The target was a DUF952 domain-containing protein from Acetobacteraceae, with this sequence: MSQSLCHVATEADWSAAQAGEVYAPAALARDGFLHCCTEAQLGFVLARHFTGATGLLVLRFDPDRVGAAIEWVRSEPDQDPFPHLFGPLPTAAIVSATPA

Its site combined a short helix with neighbouring loops and strands. The binder was an antibody Fv of heavy (HC) and light (LC) variable domains, which began as: VH: EVQLLESGGGLVQPGGSLRLSCAASGFSLNPSLMNWVRQAPGKGLEWVSSIFFSVGLTYYADSLKGRFTISRDNSKNTLYLQMNSLRAEDTAVYYCARNYESRFDIWGQGTLVTVSS VL: QSVLTQPPSASGTPGQRVTISCTGTSSNLGDDADVSWYQQLPGTAPKLLIYGNNKRPSGVPNRFSGSKSGTSASLAISGLRSEDFADYYCGTHGTSEGSFVFGGGTRLEIK

Here is the predicted structure of the unmutated complex.
């Protein structure tokens, strides 16, 4: 069974994606990929990068249903690698959107 | 070593077309976000276009009015820029560059396009 | 016309410290903006010098530093050397999806 991956999104970017067929926030083109994580990594990501932020959703998606490549990248030598999605996230691949 | 090398520049008349290539060696362009950036003689840098090698999603500067088409060929590890309806203001050195985490971390040497009658 | 404003030139003498400014607006250099800086030596391609407002890539000497406050960013170069003669560009994401904008560039002259 494949497990979902997570991406932390704003309510505005999620709403924009629902009006179309893909989630492609400004950060995608800015960073050259979407920052993603596993469910196990989600707490770390929220604490490290989103402390104090409001209006956030966790998008859970099926990695087998995205068209773009996913690379697992280790930003720090001692850290487990994080998935980076090199393209938009199809709304059809998103299995849930829940408050962070 | 990691290298990007542009080619296909040259002299062309207004209204003409050129296709630029950017070949990578020492690394794979897939899945990266690749870009074209141009610099008119004596002027600053101007972003032109970008493409995700993974899925072919593209972005263009508004000023191009649909005259340029960015594309890629994963099997040749090569980025392209098809330029049509060229104007004098398109005269520039054209660079390819990789975007990684909001920065252009790898640049090619540039290829000169001159649009003149 | 550049959305990011840089002085067209700056100058200094060897060993001196110089700063180059990059001024924008809340729409492009707001609190969440990531500024990068590029060095272009005469006759060469640009090279990444600073990213994420203040981070140096591997191989860039620590005498180059970046900062950002409000809608203004700065590149500081300490211990100026003759090889620092170059054009310097700031850059950040633009307002249109996928766009990137550069400052107009600053030519740094030594002596």
């Amino acid at each position: 069974m494949s497990q979902s991956l997570c991406h932390v999104a704003t309510e505005a970017d999620w709403s924009a994606a629902q009006a179309g067929e893909v989630y492609a926030p400004a950060a995608l083109a800015r960073d050259g990929f979407l920052h993603c994580c596993t469910e196990a990594q989600l707490g770390f990501v929220l604490a490290r990068h989103f402390t104090g932020a409001t209006g956030l959703l966790v998008l859970r998606f099926d990695p087998d249903r995205v068209g773009a490549a996913i690379e697992w990248v280790r930003s720090e030598p001692d850290q487990d690698p994080f998935p980076h999605l090199f393209g938009p996230l199809p709304t059809a691949a998103i299995v849930s959107a829940t408050p962070a | 070593e990691v290298q990007l090398l542009e080619s296909g520049g040259g002299l062309v008349q207004p209204g003409g077309s050129l296709r630029l290539s950017c070949a990578a060696s020492g690394f794979s362009l897939n899945p990266s976000l690749m870009n074209w950036v141009r610099q008119a003689p004596g002027k600053g840098l101007e972003w032109v276009s970008s493409i995700f090698f993974s899925v072919g999603l593209t972005y263009y500067a508004d000023s191009l009015k649909g005259r340029f088409t960015i594309s890629r060929d994963n099997s040749k590890n090569t980025l392209y820029l098809q330029m049509n309806s060229l104007r004098a203001e398109d005269t520039a050195v054209y660079y390819c560059a990789r975007n990684y985490e909001s920065r252009f971390d790898i640049w090619g040497q540039g290829t000169l396009v001159t649009v003149s009658s | 016309q550049s959305v990011l404003t840089q002085p067209p030139s700056a100058s200094g003498t060897p060993g001196q410290r110089v700063t180059i400014s990059c001024t924008g607006t809340s729409s492009n250099l707001g609190d969440d903006a990531d500024v990068s800086w590029y060095q272009q030596l005469p006759g060469t391609a640009p090279k990444l010098l600073i990213y994420g407002n203040n981070k140096r890539p591997s191989g860039v000497p620590n005498r180059f530093s970046g900062s950002k406050s409000g809608t203004s960013a700065s590149l500081a170069i300490s211990g100026l050397r003759s090889e620092d003669f170059a054009d310097y560009y700031c850059g950040t994401h633009g307002t249109s999806e996928g766009s990137f904008v550069f400052g107009g560039g600053t030519r740094l002259e030594i002596k």

No experiments were involved, and all structures and outcomes were computed. Numbering runs sequentially along each chain, without an antibody scheme. Binder residues carry HC or LC, and unprefixed residues belong to the target.

Initially, CDR-H3 lay along Arg30 to Phe33, while CDR-H1 and CDR-H2 covered a largely nonpolar surface including Leu28, Ala29, Gly32, Ala68, Ala69, Phe86 and Pro88.

## Mutant 1: HC S54H

HC Ser54, in CDR-H2, touched Ala68 and Phe86 and hydrogen-bonded to the Ala69 backbone. The prediction marked HC S54H as probably a worse binder, and it was dropped. Histidine kept Ala68 and bonded to the Gly67 backbone, but lost Ala69 and Phe86. The small hydroxyl probably fitted this loop better than a ring.

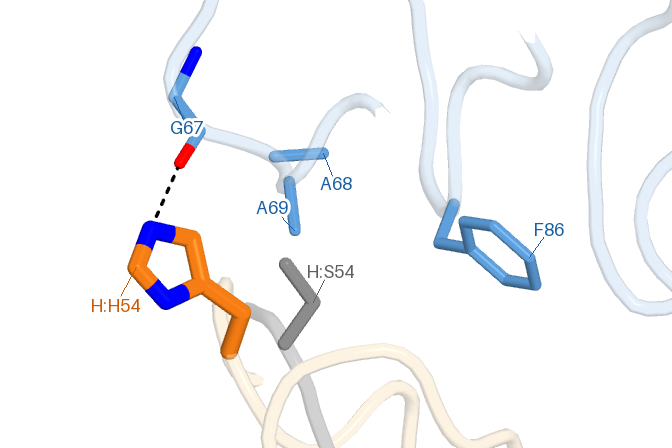
HC S54H beside Gly67, Ala68, Ala69 and Phe86, with the old side chain gray, the new one orange and target residues blue. In every panel, a dashed line is a polar contact in that particular model; the discussion ignores those that don't recur across predictions.

## Mutant 2: HC S32T, L33I, S102F and LC G98Y

HC Ser32 grazed Phe86, HC Leu33 rested on Ala29 and Gly32, HC Ser102 paired backbones with Arg30, and LC Gly98 skimmed Ala29. With these substitutions, predicted affinity fell sharply, and none was kept. No reliable binding geometry emerged. The added rings may have crowded the helix, but no substitution could be singled out.

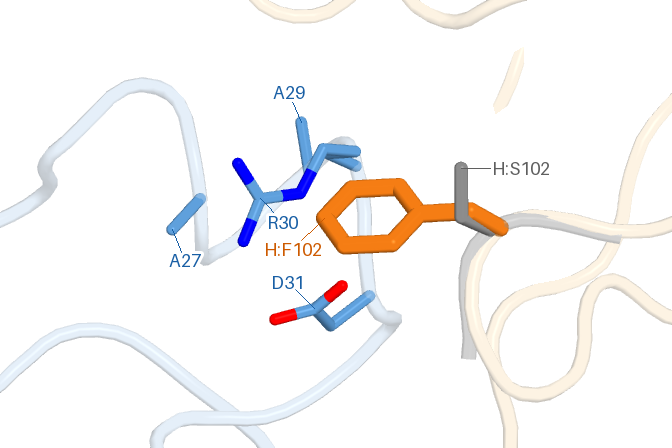
HC S102F, overlaid on the earlier design's pose, near Ala29, Arg30 and Asp31.

## Mutant 3: HC L33P

HC Leu33 provided the CDR-H1 contact with Ala29 and Gly32. HC L33P made predicted binding much weaker and was discarded. The complex could not be modelled with confidence. Proline, which restricts the backbone and lacks an amide hydrogen, may have distorted the loop.

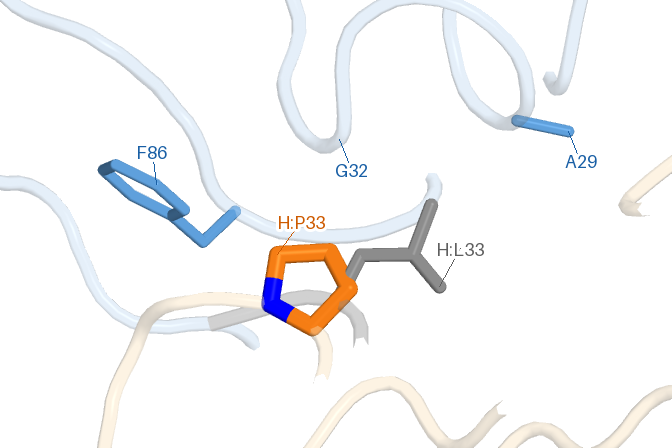
HC L33P near Ala29, Gly32 and Phe86.

## Mutant 4: HC Y100L

HC Tyr100, in CDR-H3, lay against Phe33. The binder with HC Y100L was predicted to roughly match the working design, which stayed unchanged. Leucine also reached Phe33, suggesting that this contact needed nonpolar bulk more than an aromatic ring.

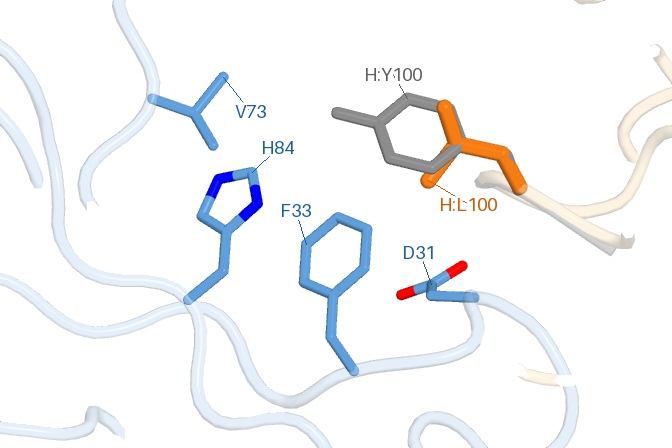
HC Y100L with Asp31, Phe33, Val73 and His84.

## Mutant 5: HC F52L

HC Phe52, in CDR-H2, sat among Leu28, Gly32 and Phe86. For predicted binding, HC F52L was beneficial, and the mutant became the working design. Leucine kept Gly32 and Phe86 but released Leu28. New hydrogen bonds joined HC Ser54 to the Phe86 backbone, HC Tyr100 to His84 and HC Glu101 to His35, although some packing against Ala68 and Arg30 disappeared. The smaller side chain may have let the surrounding loops settle differently.

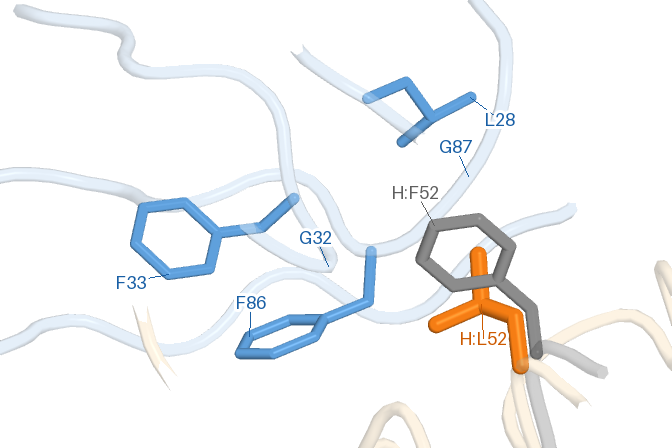
HC F52L among Leu28, Gly32, Phe33 and Phe86.

## Mutant 6: HC L57F

HC Leu57, further along CDR-H2, now only brushed Leu28. HC L57F was computed to give a probably poorer binder and was set aside. The ring reached Pro88, while HC Leu52 exchanged Phe86 for Leu28. That shift may have cost more than the new contact supplied.

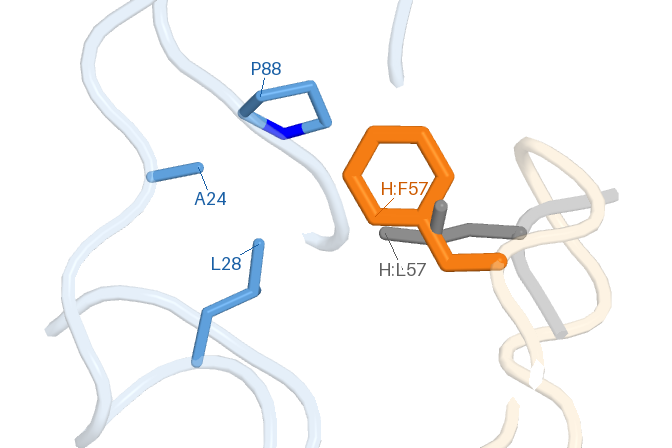
HC L57F near Ala24, Leu28 and Pro88.

## Mutant 7: HC S54H

Alongside HC Leu52, HC Ser54 bonded to the backbones of Ala69 and Phe86. When HC S54H entered this background, predicted affinity fell steeply, so serine stayed. Histidine touched Ala68 and Ala69 and again bonded to Gly67 instead, while HC Leu52 slipped from Phe86 to Leu28. The penalty was perhaps larger because serine had more to lose here.

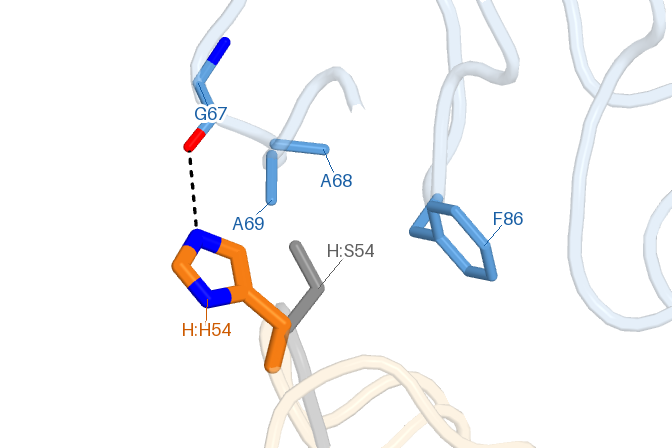
HC S54H with Gly67, Ala68, Ala69 and Phe86.

## Mutant 8: HC S54M, V55P, N99W and LC E97W

HC Ser54 held those same backbone bonds, and HC Val55 touched Ala68. HC Asn99 grazed Arg30 and Asp31, and LC Glu97 grazed Ala24 and Ala29. The substitutions made predicted binding far weaker and were rejected. Without a dependable model of the complex, the cause remained open, although the lost hydroxyl and bulky tryptophans were plausible contributors.

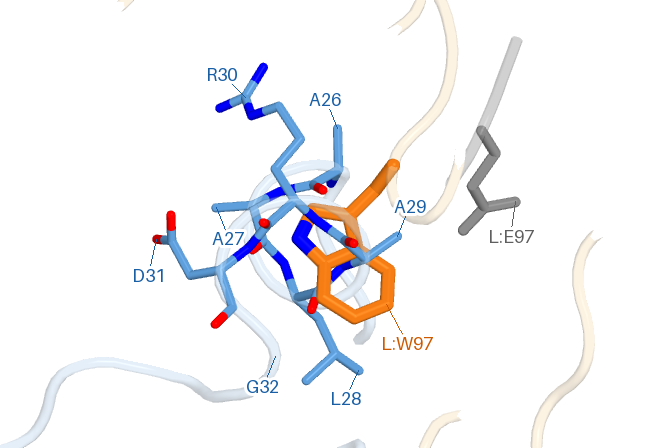
LC E97W, overlaid on the earlier design's pose, beside Ala26 through Gly32.

## Mutant 9: HC L52F, N99K and LC H93D, E97V

HC Leu52 contacted Gly32 and Phe86, LC His93 lay against Arg30, and HC Asn99 and LC Glu97 scarcely reached the target. The mutant was predicted to outbind the working design and replaced it.

The restored HC Phe52 regained Leu28, and the hydrogen bonds acquired in mutant 5 disappeared. HC Lys99 bonded to the Ala29 backbone and touched Arg30, LC Asp93 also met Arg30, and LC Val97 reached Ala26. Lysine can satisfy an exposed carbonyl near a helix end, aspartate complements arginine's charge, and valine suits a small nonpolar patch. Any of these might have helped.

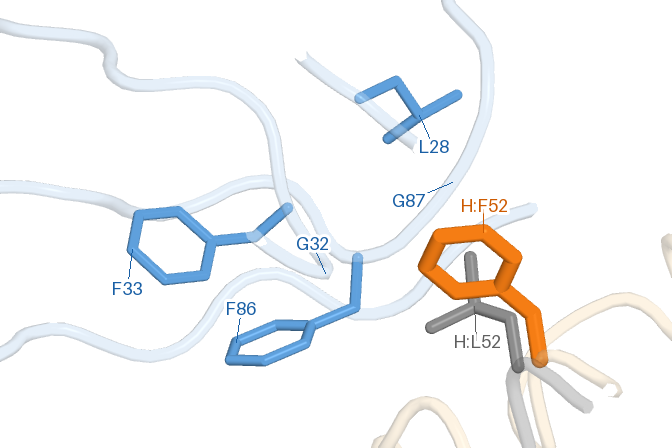
HC L52F among Leu28, Gly32, Phe33 and Phe86.

## Mutant 10: LC G98V

LC Gly98, in CDR-L3, made glancing contact with Ala29. For modelled binding, LC G98V was detrimental, and glycine remained. Valine touched Ala29 just as lightly, so the contacts did not explain the loss. The loop may have needed glycine's flexibility or small size.

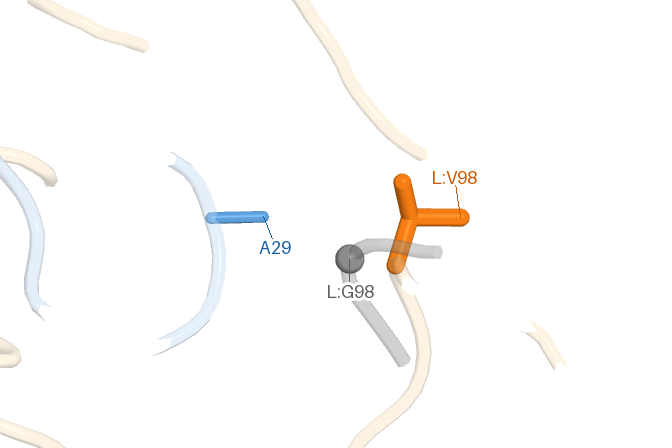
LC G98V beside Ala29.

## Mutant 11: LC G98W

LC Gly98, still at the edge of Ala29, was next replaced by tryptophan. The prediction pointed to a much worse binder, which was dropped. The indole packed against Leu28 and Ala29, but HC Tyr59 lost Ala29. Together with the valine result, this suggested little tolerance for bulk here.

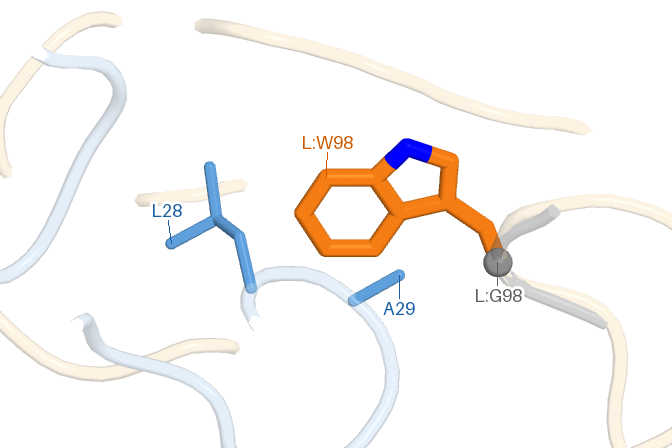
LC G98W beside Leu28 and Ala29.

## Mutant 12: HC S28N, L57F

HC Ser28, in CDR-H1, had no persistent target contact, and HC Leu57 now rested on Pro88. With both substitutions, predicted affinity rose, and both entered the working design. HC Phe57 spanned Ala24 and Pro88, while HC Asn28 stayed off the target. HC Ser54 and HC Val55 gained packing against Ala69 and Gly67, respectively, as CDR-H1 lost Ala69 and Ala29. The ring may have fitted better here than in mutant 6, where HC Leu52 was present, but a contribution from HC Asn28 could not be excluded.

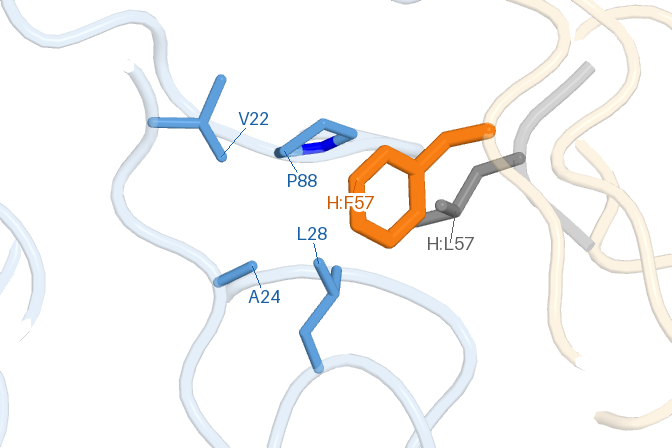
HC L57F with Val22, Ala24, Leu28 and Pro88.

## Mutant 13: HC K99Y

HC Lys99 bonded to the Ala29 backbone and lay along Arg30. HC K99Y made computed binding weaker and was not retained. Tyrosine bonded to the Arg30 backbone and reached Gly32, but the backbone pairings of HC Glu101 with Asp31 and HC Ser102 with Arg30 broke, and HC Tyr100 left Phe33. Replacement bonds to Asp31 and Glu71 apparently did not compensate for the rearrangement of CDR-H3.

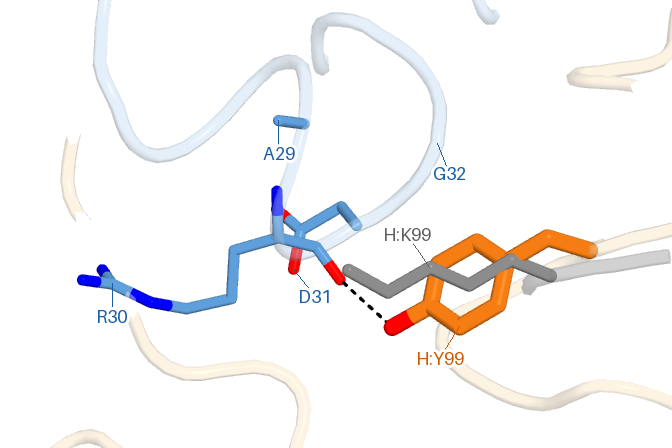
HC K99Y beside Ala29, Arg30, Asp31 and Gly32.

## Mutant 14: HC Y59E

HC Tyr59, in CDR-H2, covered Ala29. The binder with HC Y59E was predicted to underperform the working design and was discarded. Glutamate found no lasting partner, and neighbouring contacts with Ala24 and Ala26 vanished, although HC Leu33 regained Ala29. A carboxylate was probably a poor cover for this alanine-rich surface.

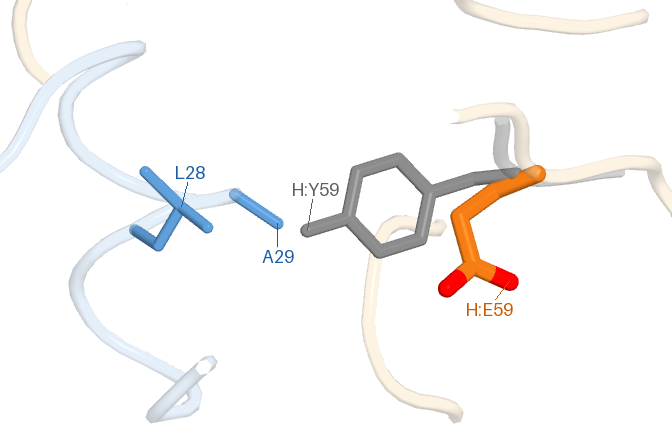
HC Y59E near Leu28 and Ala29.

## Mutant 15: HC F57L and LC D93N

HC Phe57 bridged Ala24 and Pro88, and LC Asp93 touched Arg30. For predicted binding, the pair of substitutions was detrimental, and neither was kept. Leucine retained only Pro88, asparagine still met Arg30, and LC Val97 lost Ala26. Reduced packing, the missing charge or both could have been responsible.

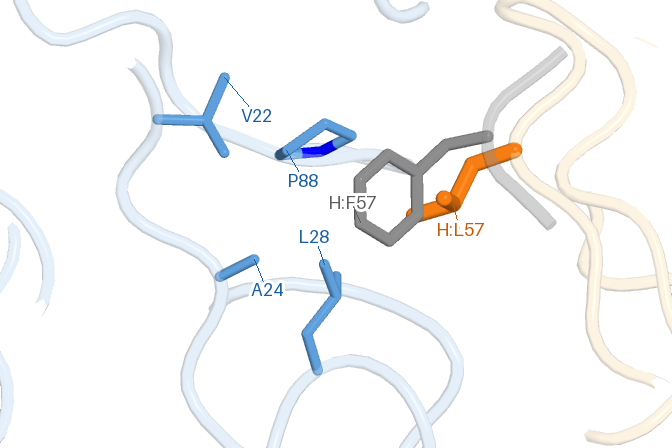
HC F57L with Val22, Ala24, Leu28 and Pro88.

## Mutant 16: HC F52I, Y100S

HC Phe52 contacted Leu28, Gly32, Phe86 and Gly87, while HC Tyr100 touched Phe33 and Phe86. The mutant was modelled as probably a far worse binder and was rejected. Isoleucine kept only Leu28, serine merely grazed Asp31 and Phe33, and HC Ser54 moved its bond from Ala69 to Phe86. Since leucine had been tolerated at each position, lost nonpolar packing seemed a likelier cause than lost aromaticity.

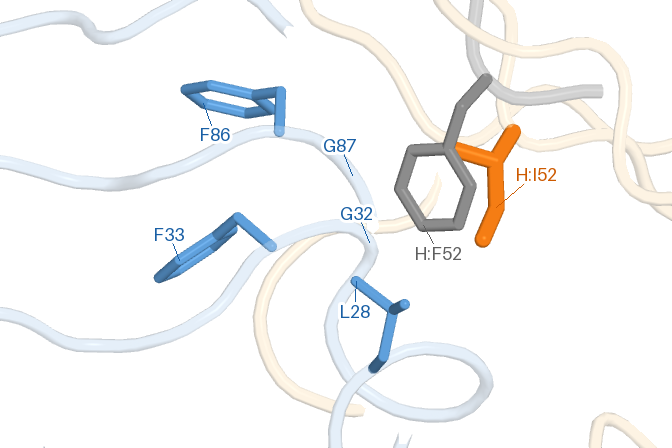
HC F52I among Leu28, Gly32, Phe86 and Gly87.

## Mutant 17: LC D93E

LC Asp93, in CDR-L3, sat against Arg30. When LC D93E was introduced, predicted affinity roughly held, and the working design kept aspartate. Glutamate preserved the contact, and HC Leu33 regained Ala29. The flexible arginine could presumably accommodate either acid.

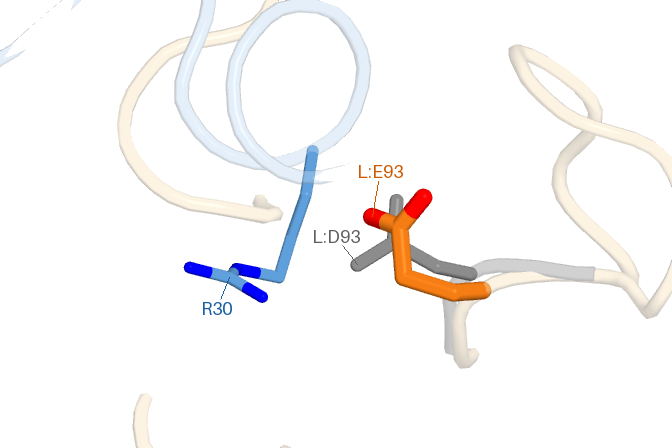
LC D93E beside Arg30.

## Mutant 18: HC P31A, Y100F, S102D and LC D93L

HC Pro31 touched Glu71 and Phe86, HC Tyr100 touched Phe33 and Phe86, and HC Ser102 and LC Asp93 both engaged Arg30. The substitutions made predicted binding much weaker and were dropped. HC Ala31 and LC Leu93 kept their partners, but HC Phe100 lost Phe86 and HC Asp102 lost the backbone pairing with Arg30. HC Lys99 traded its packing against Arg30 for a bond to that residue's backbone. Disruption around the arginine was a plausible cause, though no substitution was isolated.

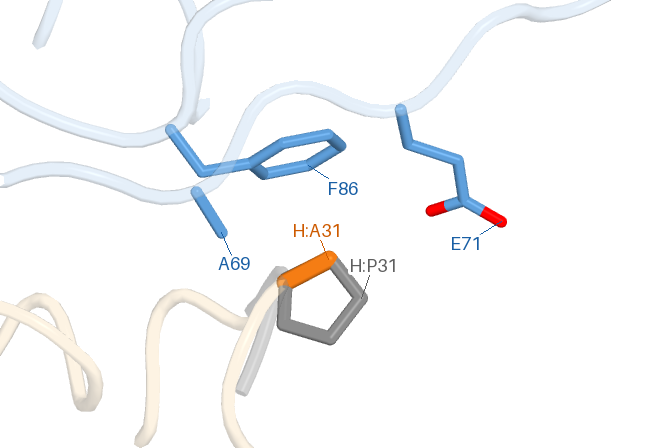
HC P31A near Ala69, Glu71 and Phe86.

## What the predictions favored

The best design was mutant 12, predicted to bind far better than the start, with a confidently modelled interface. It carried HC S28N, L57F and N99K with LC H93D and E97V: VH: EVQLLESGGGLVQPGGSLRLSCAASGFNLNPSLMNWVRQAPGKGLEWVSSIFFSVGFTYYADSLKGRFTISRDNSKNTLYLQMNSLRAEDTAVYYCARKYESRFDIWGQGTLVTVSS VL: QSVLTQPPSASGTPGQRVTISCTGTSSNLGDDADVSWYQQLPGTAPKLLIYGNNKRPSGVPNRFSGSKSGTSASLAISGLRSEDFADYYCGTDGTSVGSFVFGGGTRLEIK

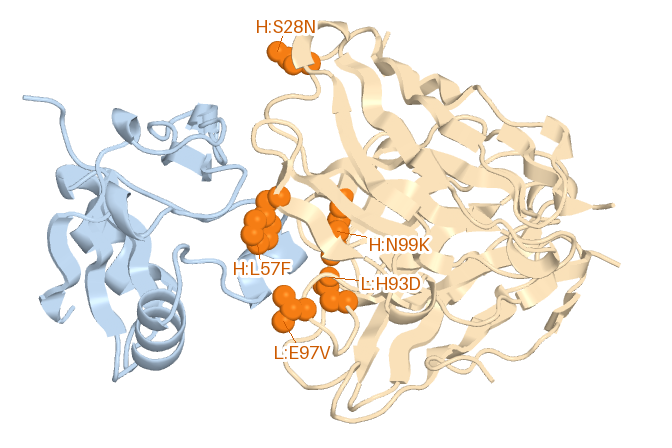
The whole final complex, with the target pale blue, the binder pale orange and side chains that differ from the start as orange spheres.

The predictions favored nonpolar packing combined with hydrogen bonds to the target's backbone. HC Phe52 covered Leu28, Gly32 and Phe86, and HC Tyr100 covered Phe33. In the starting background, leucine did better at the former position and about as well at the latter. HC Tyr59 suited Ala29, whereas HC Phe57, over Ala24 and Pro88, depended on its context.

The favored polar contacts came from a small HC Ser54 at Ala69, HC Lys99 at Ala29, and the backbones of HC Glu101 and HC Ser102 at Asp31 and Arg30. Either acid at LC position 93 suited Arg30, and LC Val97 met Ala26, although their individual benefits were not established.

The predictions disfavored histidine at HC 54, proline at HC 33, glutamate at HC 59, tyrosine at HC 99, bulk in place of LC Gly98, and the combined loss of packing at HC 52 and HC 100. Larger side chains often found new contacts, but tended to lower predicted affinity when they displaced established ones.